# Mutational analysis of an antibody Fv designed against a VapB-type antitoxin

The target is a VapB-type antitoxin from Vulcanisaeta, or possibly one domain of it. The site is mostly helical, with some strand and loop residues, and mixes charged and hydrophobic side chains.

Target sequence: MSIDIPEEIRRIVEEITINKLSDIKGKTETLSFVDSVIEELRKRGINLNDDLEAMVRPYIVDILWTLRKRGTVSMDDDLLHFSVTKQGS

Starting Fv: VH: QVQLQQSGPRLVRPSQTLSLTCAISGDQSKPGYPYWSWIRQSPSRGLEWLGRTYFLLIWLNDYAVSVKSRITVNPDTSRNQFTLQLNSVTPEDTALYYCAREVSEFILSGDFYVDYWGQGTLVTVSS VL: QSALTQPASVSGSPGQSITISCTGTSSDVRFADSLNWYQQHPDKAPKVLLYEATKRPSGVSSRFSGSKSGNTASLTISGLQAEDQADYHCSSVTDNGESVFGGGTKLTVL

A model of the two together, with the target as the first chain:
């Protein structure tokens, strides 16, 4: 579990992740999605040294896994791809 | 701050549906994620969480196993309200019913707590 | 039985400190970190005192403090006052996302 990530960073990571998920329109590569969240964090000026990035990347995957359990994300068993459930799309 | 105002009938016949409404008002800004919940209280069972509705990309529900087959909690965003429907009630459903706002700071945490409670509605299920 | 166990009653005199315990099953150790405390006066809705075992919302007196050890969380009320006479409930969240409450503790101020 990623409890060593500062709370301020966890909030921003969750915000960015949810915002990007709302724009997903099809099957998406998990690692590419994670890279895009990391890139957005850097664009916002978050200093991600190697140690912090190593904690944030699995945190993003854990968000996807949690949303899968709740039914908002469908993930392949190998975790390579996912899609987002849309309500009445 | 947030205020939760409950309304609905106080007497329900066995086998009928208990329906309650919770109106949300006040300053709803807060850190984290809000969850709109129903909790009841009786002398025999104490406080008993029934279920919640919440928005994470879509509207979702969680329901207590004990009532899952009979309960529906729905948002009504146009009226800033949410509702409880509990079908096929028996006298064991007699209780003081509260609506509540539960909050969680992070999606990954299991750290829900109730930061606001409605005033309570005593619902009696009786012939 | 409930995942959370509380004593049925505790008592104390004004000025004293009292502690109310809330114990989970051994499988709930992680849930002790998410344990909440509520105060409920007669004929009123509960009010949150502590969340995440030790965190106190704005407006709650510092006389209320929390701690945890193993599968047990504790609410301590220092400088006991007459208005502290109430029911106290602990709660947490199960692995499947259900909120659960302990049976409640009646505090009597002598």
């Amino acid at each position: 579990m990623s409890i060593d990530i500062p709370e301020e960073i966890r909030r921003i990571v969750e915000e960015i992740t949810i915002n990007k998920l709302s724009d997903i329109k099809g099957k998406t590569e998990t690692l590419s999605f994670v890279d895009s969240v990391i890139e957005e964090l850097r664009k916002r000026g978050i200093n991600l040294n190697d140690d912090l990035e190593a904690m944030v990347r699995p945190y993003i995957v854990d968000i996807l896994w949690t949303l899968r359990k709740r039914g908002t994300v469908s993930m392949d068993d190998d975790l390579l791809h996912f899609s987002v459930t849309k309500q009445g799309s | 701050q947030v205020q939760l105002q409950q309304s609905g009938p106080r007497l329900v016949r066995p086998s009928q549906t208990l329906s309650l409404t919770c109106a949300i008002s006040g300053d709803q800004s807060k850190p984290g994620y809000p969850y709109w919940s129903w909790i009841r209280q009786s002398p025999s069972r104490g406080l008993e969480w029934l279920g919640r509705t919440y928005f994470l990309l879509i509207w979702l529900n969680d329901y207590a196993v004990s009532v899952k087959s009979r309960i529906t909690v729905n948002p009504d965003t146009s009226r800033n309200q949410f509702t409880l429907q509990l079908n096929s009630v028996t006298p064991e459903d007699t209780a003081l019913y509260y609506c509540a706002r539960e909050v969680s700071e992070f999606i990954l945490s299991g750290d829900f707590y109730v930061d606001y409670w409605g005033q309570g509605t005593l619902v009696t299920v009786s012939s | 039985q409930s995942a959370l166990t509380q004593p049925a009653s505790v008592s104390g005199s004004p000025g004293q400190s009292i502690t109310i315990s809330c114990t989970g099953t051994s499988s709930d150790v992680r849930f002790a970190d998410s344990l909440n405390w509520y105060q409920q006066h007669p004929d009123k809705a509960p009010k949150v005192l502590l969340y995440e075992a030790t965190k106190r919302p704005s407006g709650v007196s510092s006389r209320f403090s929390g701690s945890k050890s193993g599968n047990t969380a504790s609410l301590t009320i220092s400088g006991l006052q007459a208005e502290d006479q109430a029911d106290y409930h602990c709660s947490s969240v199960t692995d499947n996302g259900e909120s659960v409450f302990g049976g409640g503790t009646k505090l009597t101020v002598l």

All structures and binding outcomes here are computed predictions, not laboratory measurements. Numbering is sequential along each chain. Binder residues are marked VH or VL, and unmarked residues belong to the target.

## 1. VH Tyr54Asp

VH Tyr54Asp, in CDR-H2, is a poorer predicted binder than the starting design. The tyrosine only grazes Arg70, and the aspartate makes no lasting contact. The pose shifts, gaining a salt bridge from VH Asp62 to Arg70 but losing the VH Tyr33 hydrogen bond to Glu14 and the VL Lys55 salt bridge to Glu7. The tyrosine may therefore help orient the Fv.

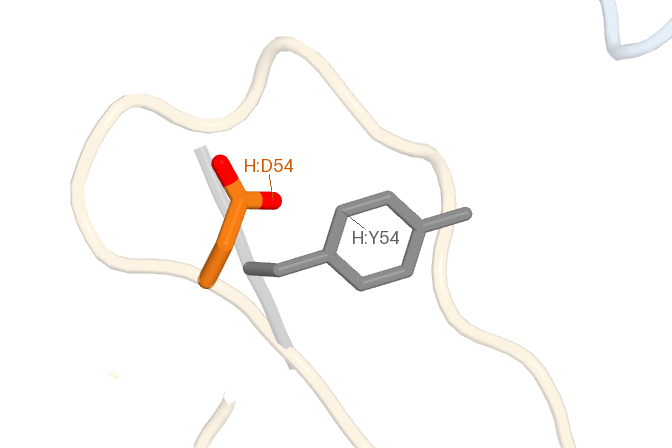
VH Tyr54Asp, with the old binder overlaid on the new pose, the old side chain gray and the new one orange; no target residue (blue elsewhere) is close enough to appear. Only one of the repeated predictions is pictured each time, with dashes for its possible hydrogen bonds; some don't hold up in repeat predictions, and the text doesn't count them.

## 2. VH Leu108Ile

The CDR-H3 mutant VH Leu108Ile roughly matches the starting design in silico and is not kept. Leucine rests against Tyr59, Asp62 and Ile63. Isoleucine contacts Glu14, Ile18, Ile63, Thr66 and Leu67, with backbone hydrogen bonds to Glu14 and Arg70. This helical surface seems to accommodate either aliphatic shape.

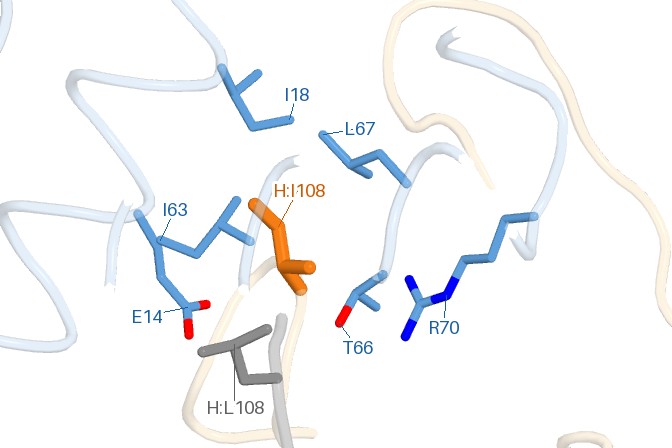
VH Leu108Ile among Glu14, Ile18, Ile63, Thr66, Leu67 and Arg70, with the old binder overlaid on the new pose.

## 3. VH Leu57Phe/Ile58Leu

VH Leu57Phe/Ile58Leu, in CDR-H2, underperforms the starting design in silico. VH Phe57 keeps the contacts with Leu21 and Ser22 and adds Ile18, Thr72 and Val84. However, VH Ile58 lies against Thr72 and Gln87, whereas its replacement merely brushes Lys86. The VL Lys55 salt bridge also disappears. These losses may outweigh the added packing, though neither mutation is tested alone.

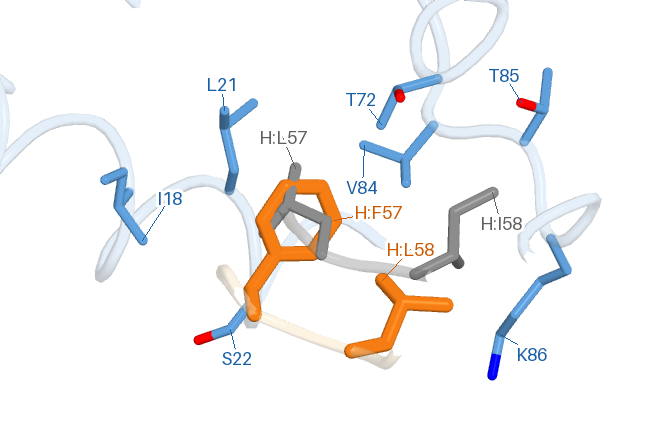
VH Leu57Phe/Ile58Leu beside Ile18, Leu21, Ser22, Thr72, Val84 and Lys86.

## 4. VL Gly97Glu

VL Gly97Glu, in CDR-L3, outperforms the starting design in silico and becomes the best design so far. Glycine has no persistent target contact, while glutamate forms a salt bridge with Arg70. VH Leu56 also gains packing against Leu67. Placing a carboxylate within reach of the positive arginine probably accounts for the improvement.

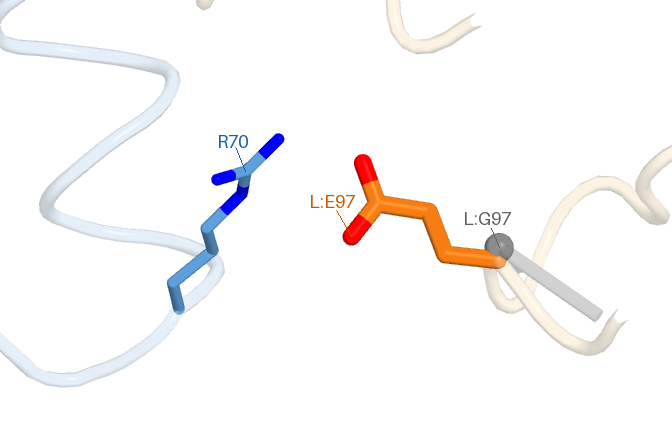
VL Gly97Glu next to Arg70.

## 5. VH Ile107Leu

Adding VH Ile107Leu in CDR-H3 gives a better predicted binder, carried forward with VL Gly97Glu. Isoleucine touches Glu14, Ile18 and Thr66 and makes backbone hydrogen bonds to Glu14 and Arg70. Leucine retains only the Glu14 bond and settles against Leu67. Branching farther from the backbone may fit this hydrophobic neighbor better, despite the lost contacts.

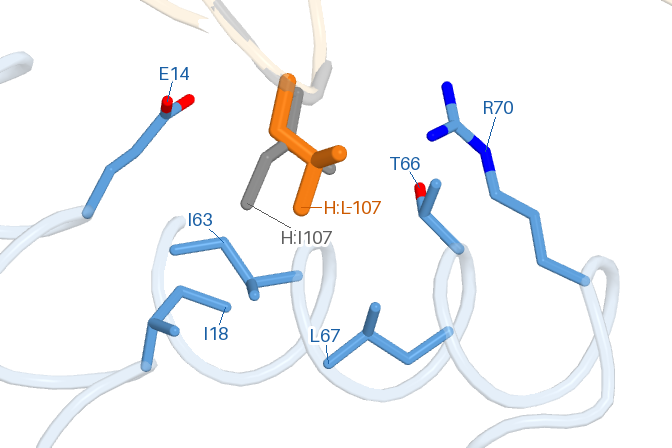
VH Ile107Leu among Glu14, Ile18, Ile63, Thr66, Leu67 and Arg70.

## 6. VH Ile58Thr/Leu60Tyr

Against the best design so far, the CDR-H2 mutant VH Ile58Thr/Leu60Tyr underperforms in silico. Threonine trades packing across Thr72, Thr85, Lys86 and Gln87 for a hydrogen bond to the Gln87 backbone. Tyrosine keeps the leucine's Arg70 contact and adds packing and a hydrogen bond at Thr72. Elsewhere, VH Trp59 loses its backbone bond to Gln87, and VH Leu107 leaves Leu67. The new polar contacts apparently do not repay these losses.

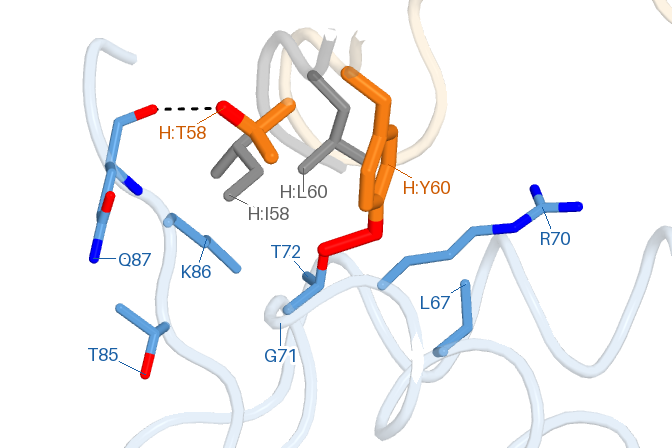
VH Ile58Thr/Leu60Tyr near Arg70, Thr72, Thr85, Lys86 and Gln87.

## 7. VH Trp59Tyr/Phe106Asp

VH Trp59Tyr/Phe106Asp is a much poorer predicted binder than the best design so far. In CDR-H2, VH Tyr59 preserves the backbone bond to Gln87. In CDR-H3, VH Phe106 spans Glu7, Arg10, Arg11 and Glu14, whereas aspartate forms a salt bridge with Arg10 but sits near the like-charged Glu14. Lost ring packing and repulsion are plausible causes, although the two mutations are not separated.

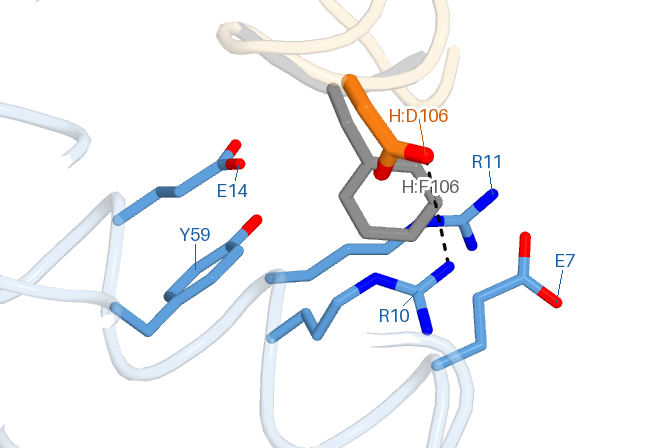
VH Phe106Asp facing target Glu7, Arg10, Arg11, Glu14 and Tyr59.

## 8. VH Phe106Ser

The single mutation VH Phe106Ser underperforms the best design so far by a wide margin in silico. Serine only skims Arg10, Glu14 and Tyr59. Nearby, VH Leu107 loses Leu67 and VH Leu108 loses its backbone bond to Glu14. The ring probably both covers the aliphatic parts of the charged target side chains and steadies CDR-H3.

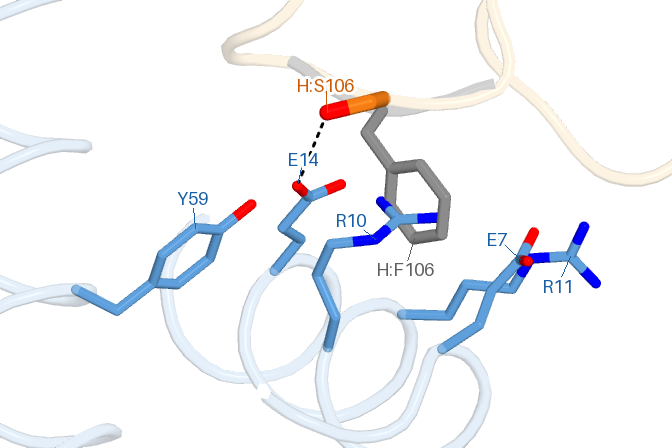
VH Phe106Ser facing target Glu7, Arg10, Arg11, Glu14 and Tyr59.

## 9. VH Gln28Ser

With VH Gln28Ser in CDR-H1, predicted binding is essentially unchanged, and the mutation is not kept. Neither residue steadily engages the target. The VH Leu60 contact with Arg70 and a salt bridge from VH Glu105 to Arg11 both lapse, suggesting that neither is essential.

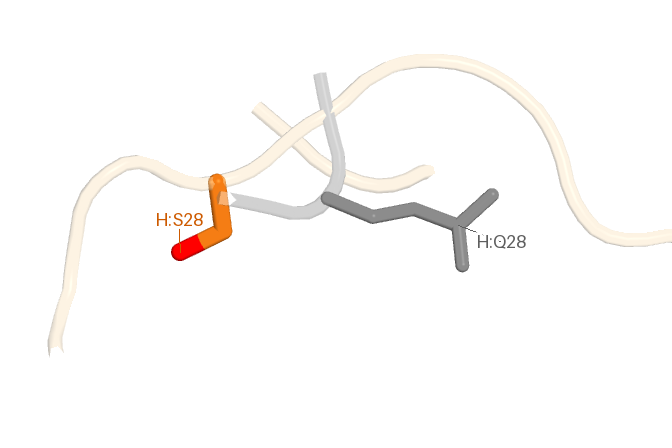
VH Gln28Ser, with the old binder overlaid on the new pose and no target residue close enough to draw.

## 10. VH Phe106Ala

VH Phe106Ala yields a far poorer predicted binder than the best design so far. Alanine hardly reaches Arg10 and Glu14, and VH Leu107 again parts from Leu67. Since a small nonpolar residue also fares badly, loss of the large ring is a likelier common cause at this position than added polarity.

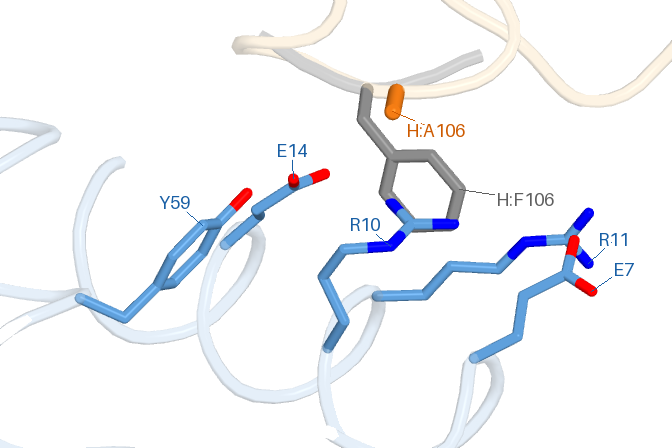
VH Phe106Ala facing target Glu7, Arg10, Arg11, Glu14 and Tyr59.

## 11. VH Glu105Trp

In silico, the CDR-H3 mutant VH Glu105Trp underperforms the best design so far. Glutamate pairs with Arg11 while lying near the like-charged Glu7. Tryptophan instead leans on Arg11 and makes a backbone hydrogen bond to it, and VH Tyr54 loses its packing against Arg70. The contacts do not clearly explain the decline, because mutant 9 loses the same salt bridge without evident cost.

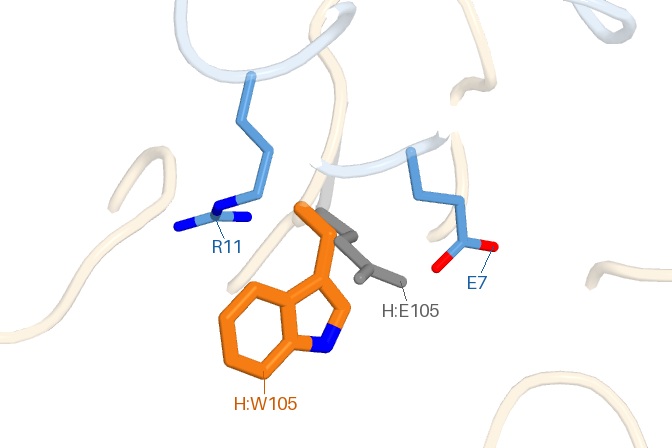
VH Glu105Trp beside Glu7 and Arg11.

## 12. VH Glu105Lys/Leu107Ile

VH Glu105Lys/Leu107Ile is a much poorer predicted binder than the best design so far. Lysine forms a salt bridge with Glu7, replacing the one to Arg11. Isoleucine returns to Glu14 and Ile18 and regains its Arg70 backbone bond, but gives up Leu67. Undoing the mutation of mutant 5 probably explains part of the drop, and the new charge pair does not compensate.

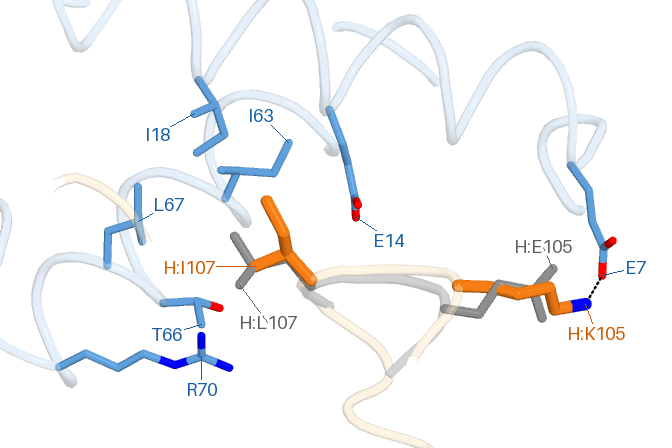
VH Glu105Lys/Leu107Ile with Glu7, Glu14, Ile18, Leu67 and Arg70.

## 13. VH Ile58Phe/Leu108Val

VH Ile58Phe/Leu108Val outperforms the best design so far in silico, and both mutations are carried forward. Phenylalanine keeps Thr72, Thr85 and Lys86 and exchanges Gln87 for the hydrophobic Val84, while the VH Trp59 backbone bond moves from Gln87 to Lys86. Valine retains the Glu14 backbone bond and packing against Tyr59, Asp62 and Ile63, ceding Thr66 to VH Leu107. A closer hydrophobic fit in either loop, or both, could underlie the gain.

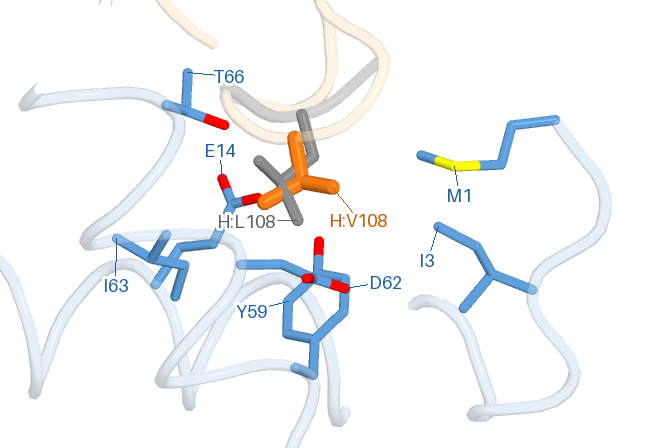
VH Leu108Val among target Met1, Ile3, Glu14, Tyr59, Asp62, Ile63 and Thr66.

## 14. VH Phe106Gln/Leu107Lys

Relative to mutant 13, VH Phe106Gln/Leu107Lys underperforms severely in silico. Glutamine keeps only Glu14 of the ring's partners. Lysine preserves the backbone bond to Glu14 but loses Thr66 and Leu67. Hydrogen bonds from VH Tyr33 to Glu14 and VH Tyr35 to Arg70 also vanish. Flexible polar side chains seem unable to replace this hydrophobic pair.

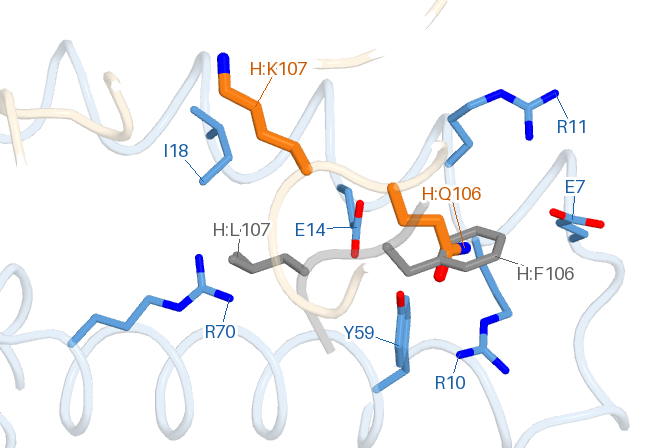
VH Phe106Gln/Leu107Lys near Glu7, Arg10, Arg11, Glu14, Ile18 and Arg70.

## 15. VH Leu57Lys

VH Leu57Lys is a poorer predicted binder than the best design so far. Leucine sits against Leu21 and Ser22, whereas lysine lies along Ile18, Asn19 and Ser22. Its CDR-H2 neighbors also lose contacts: VH Leu56 with Leu67, VH Phe58 with Thr85, and VH Trp59 with Lys86. Giving up the hydrophobic contact with Leu21 may unsettle the loop.

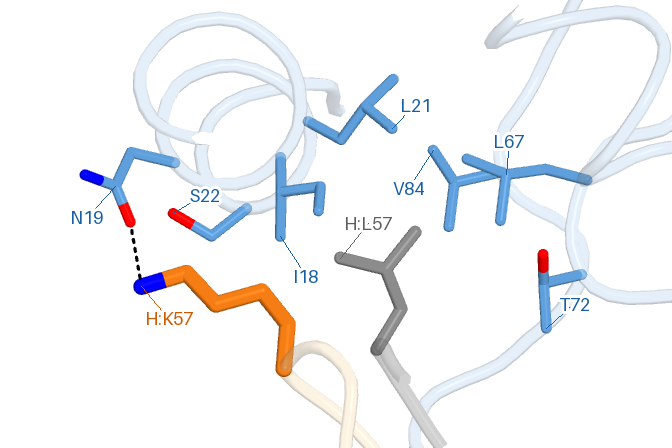
VH Leu57Lys beside Ile18, Asn19, Leu21 and Ser22.

## Final design and target preferences

The best design overall is mutant 13, which combines VH Ile58Phe/Ile107Leu/Leu108Val with VL Gly97Glu. It is a far better predicted binder than the starting design, and its interface is modelled with confidence.

Final Fv: VH: QVQLQQSGPRLVRPSQTLSLTCAISGDQSKPGYPYWSWIRQSPSRGLEWLGRTYFLLFWLNDYAVSVKSRITVNPDTSRNQFTLQLNSVTPEDTALYYCAREVSEFLVSGDFYVDYWGQGTLVTVSS VL: QSALTQPASVSGSPGQSITISCTGTSSDVRFADSLNWYQQHPDKAPKVLLYEATKRPSGVSSRFSGSKSGNTASLTISGLQAEDQADYHCSSVTDNEESVFGGGTKLTVL

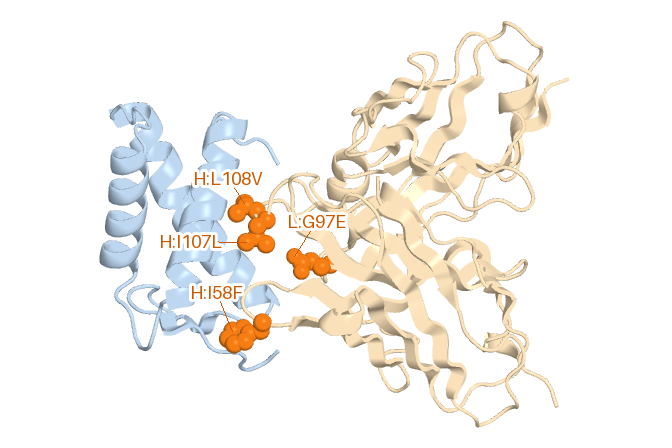
The final complex, with the target pale blue, the binder pale orange and side chains that differ from the start as orange spheres.

The predictions favor a hydrophobic CDR-H3 segment against the target helices, with backbone hydrogen bonds to Glu14. The clearest preference is for the ring of VH Phe106 across Glu7, Arg10, Arg11 and Glu14, charged though that surface is. At VH position 107, leucine reaching Leu67 is preferred to isoleucine, while VH position 108 appears to accept leucine, isoleucine or valine.

In CDR-H2, the favored arrangement places VH Leu57 against Leu21 and VH Phe58 between Thr72 and Val84, although that phenylalanine is tested only alongside VH Val108. Arg70 is best met by the acidic VL Glu97, together with VH Tyr35 and VH Tyr54.

The predictions disfavor small or polar residues at VH position 106, aspartate at VH position 54, lysine at VH position 57 and tryptophan in place of VH Glu105. Across these mutants, a new salt bridge helps predicted binding when it comes from an unused position, but not when it displaces hydrophobic packing.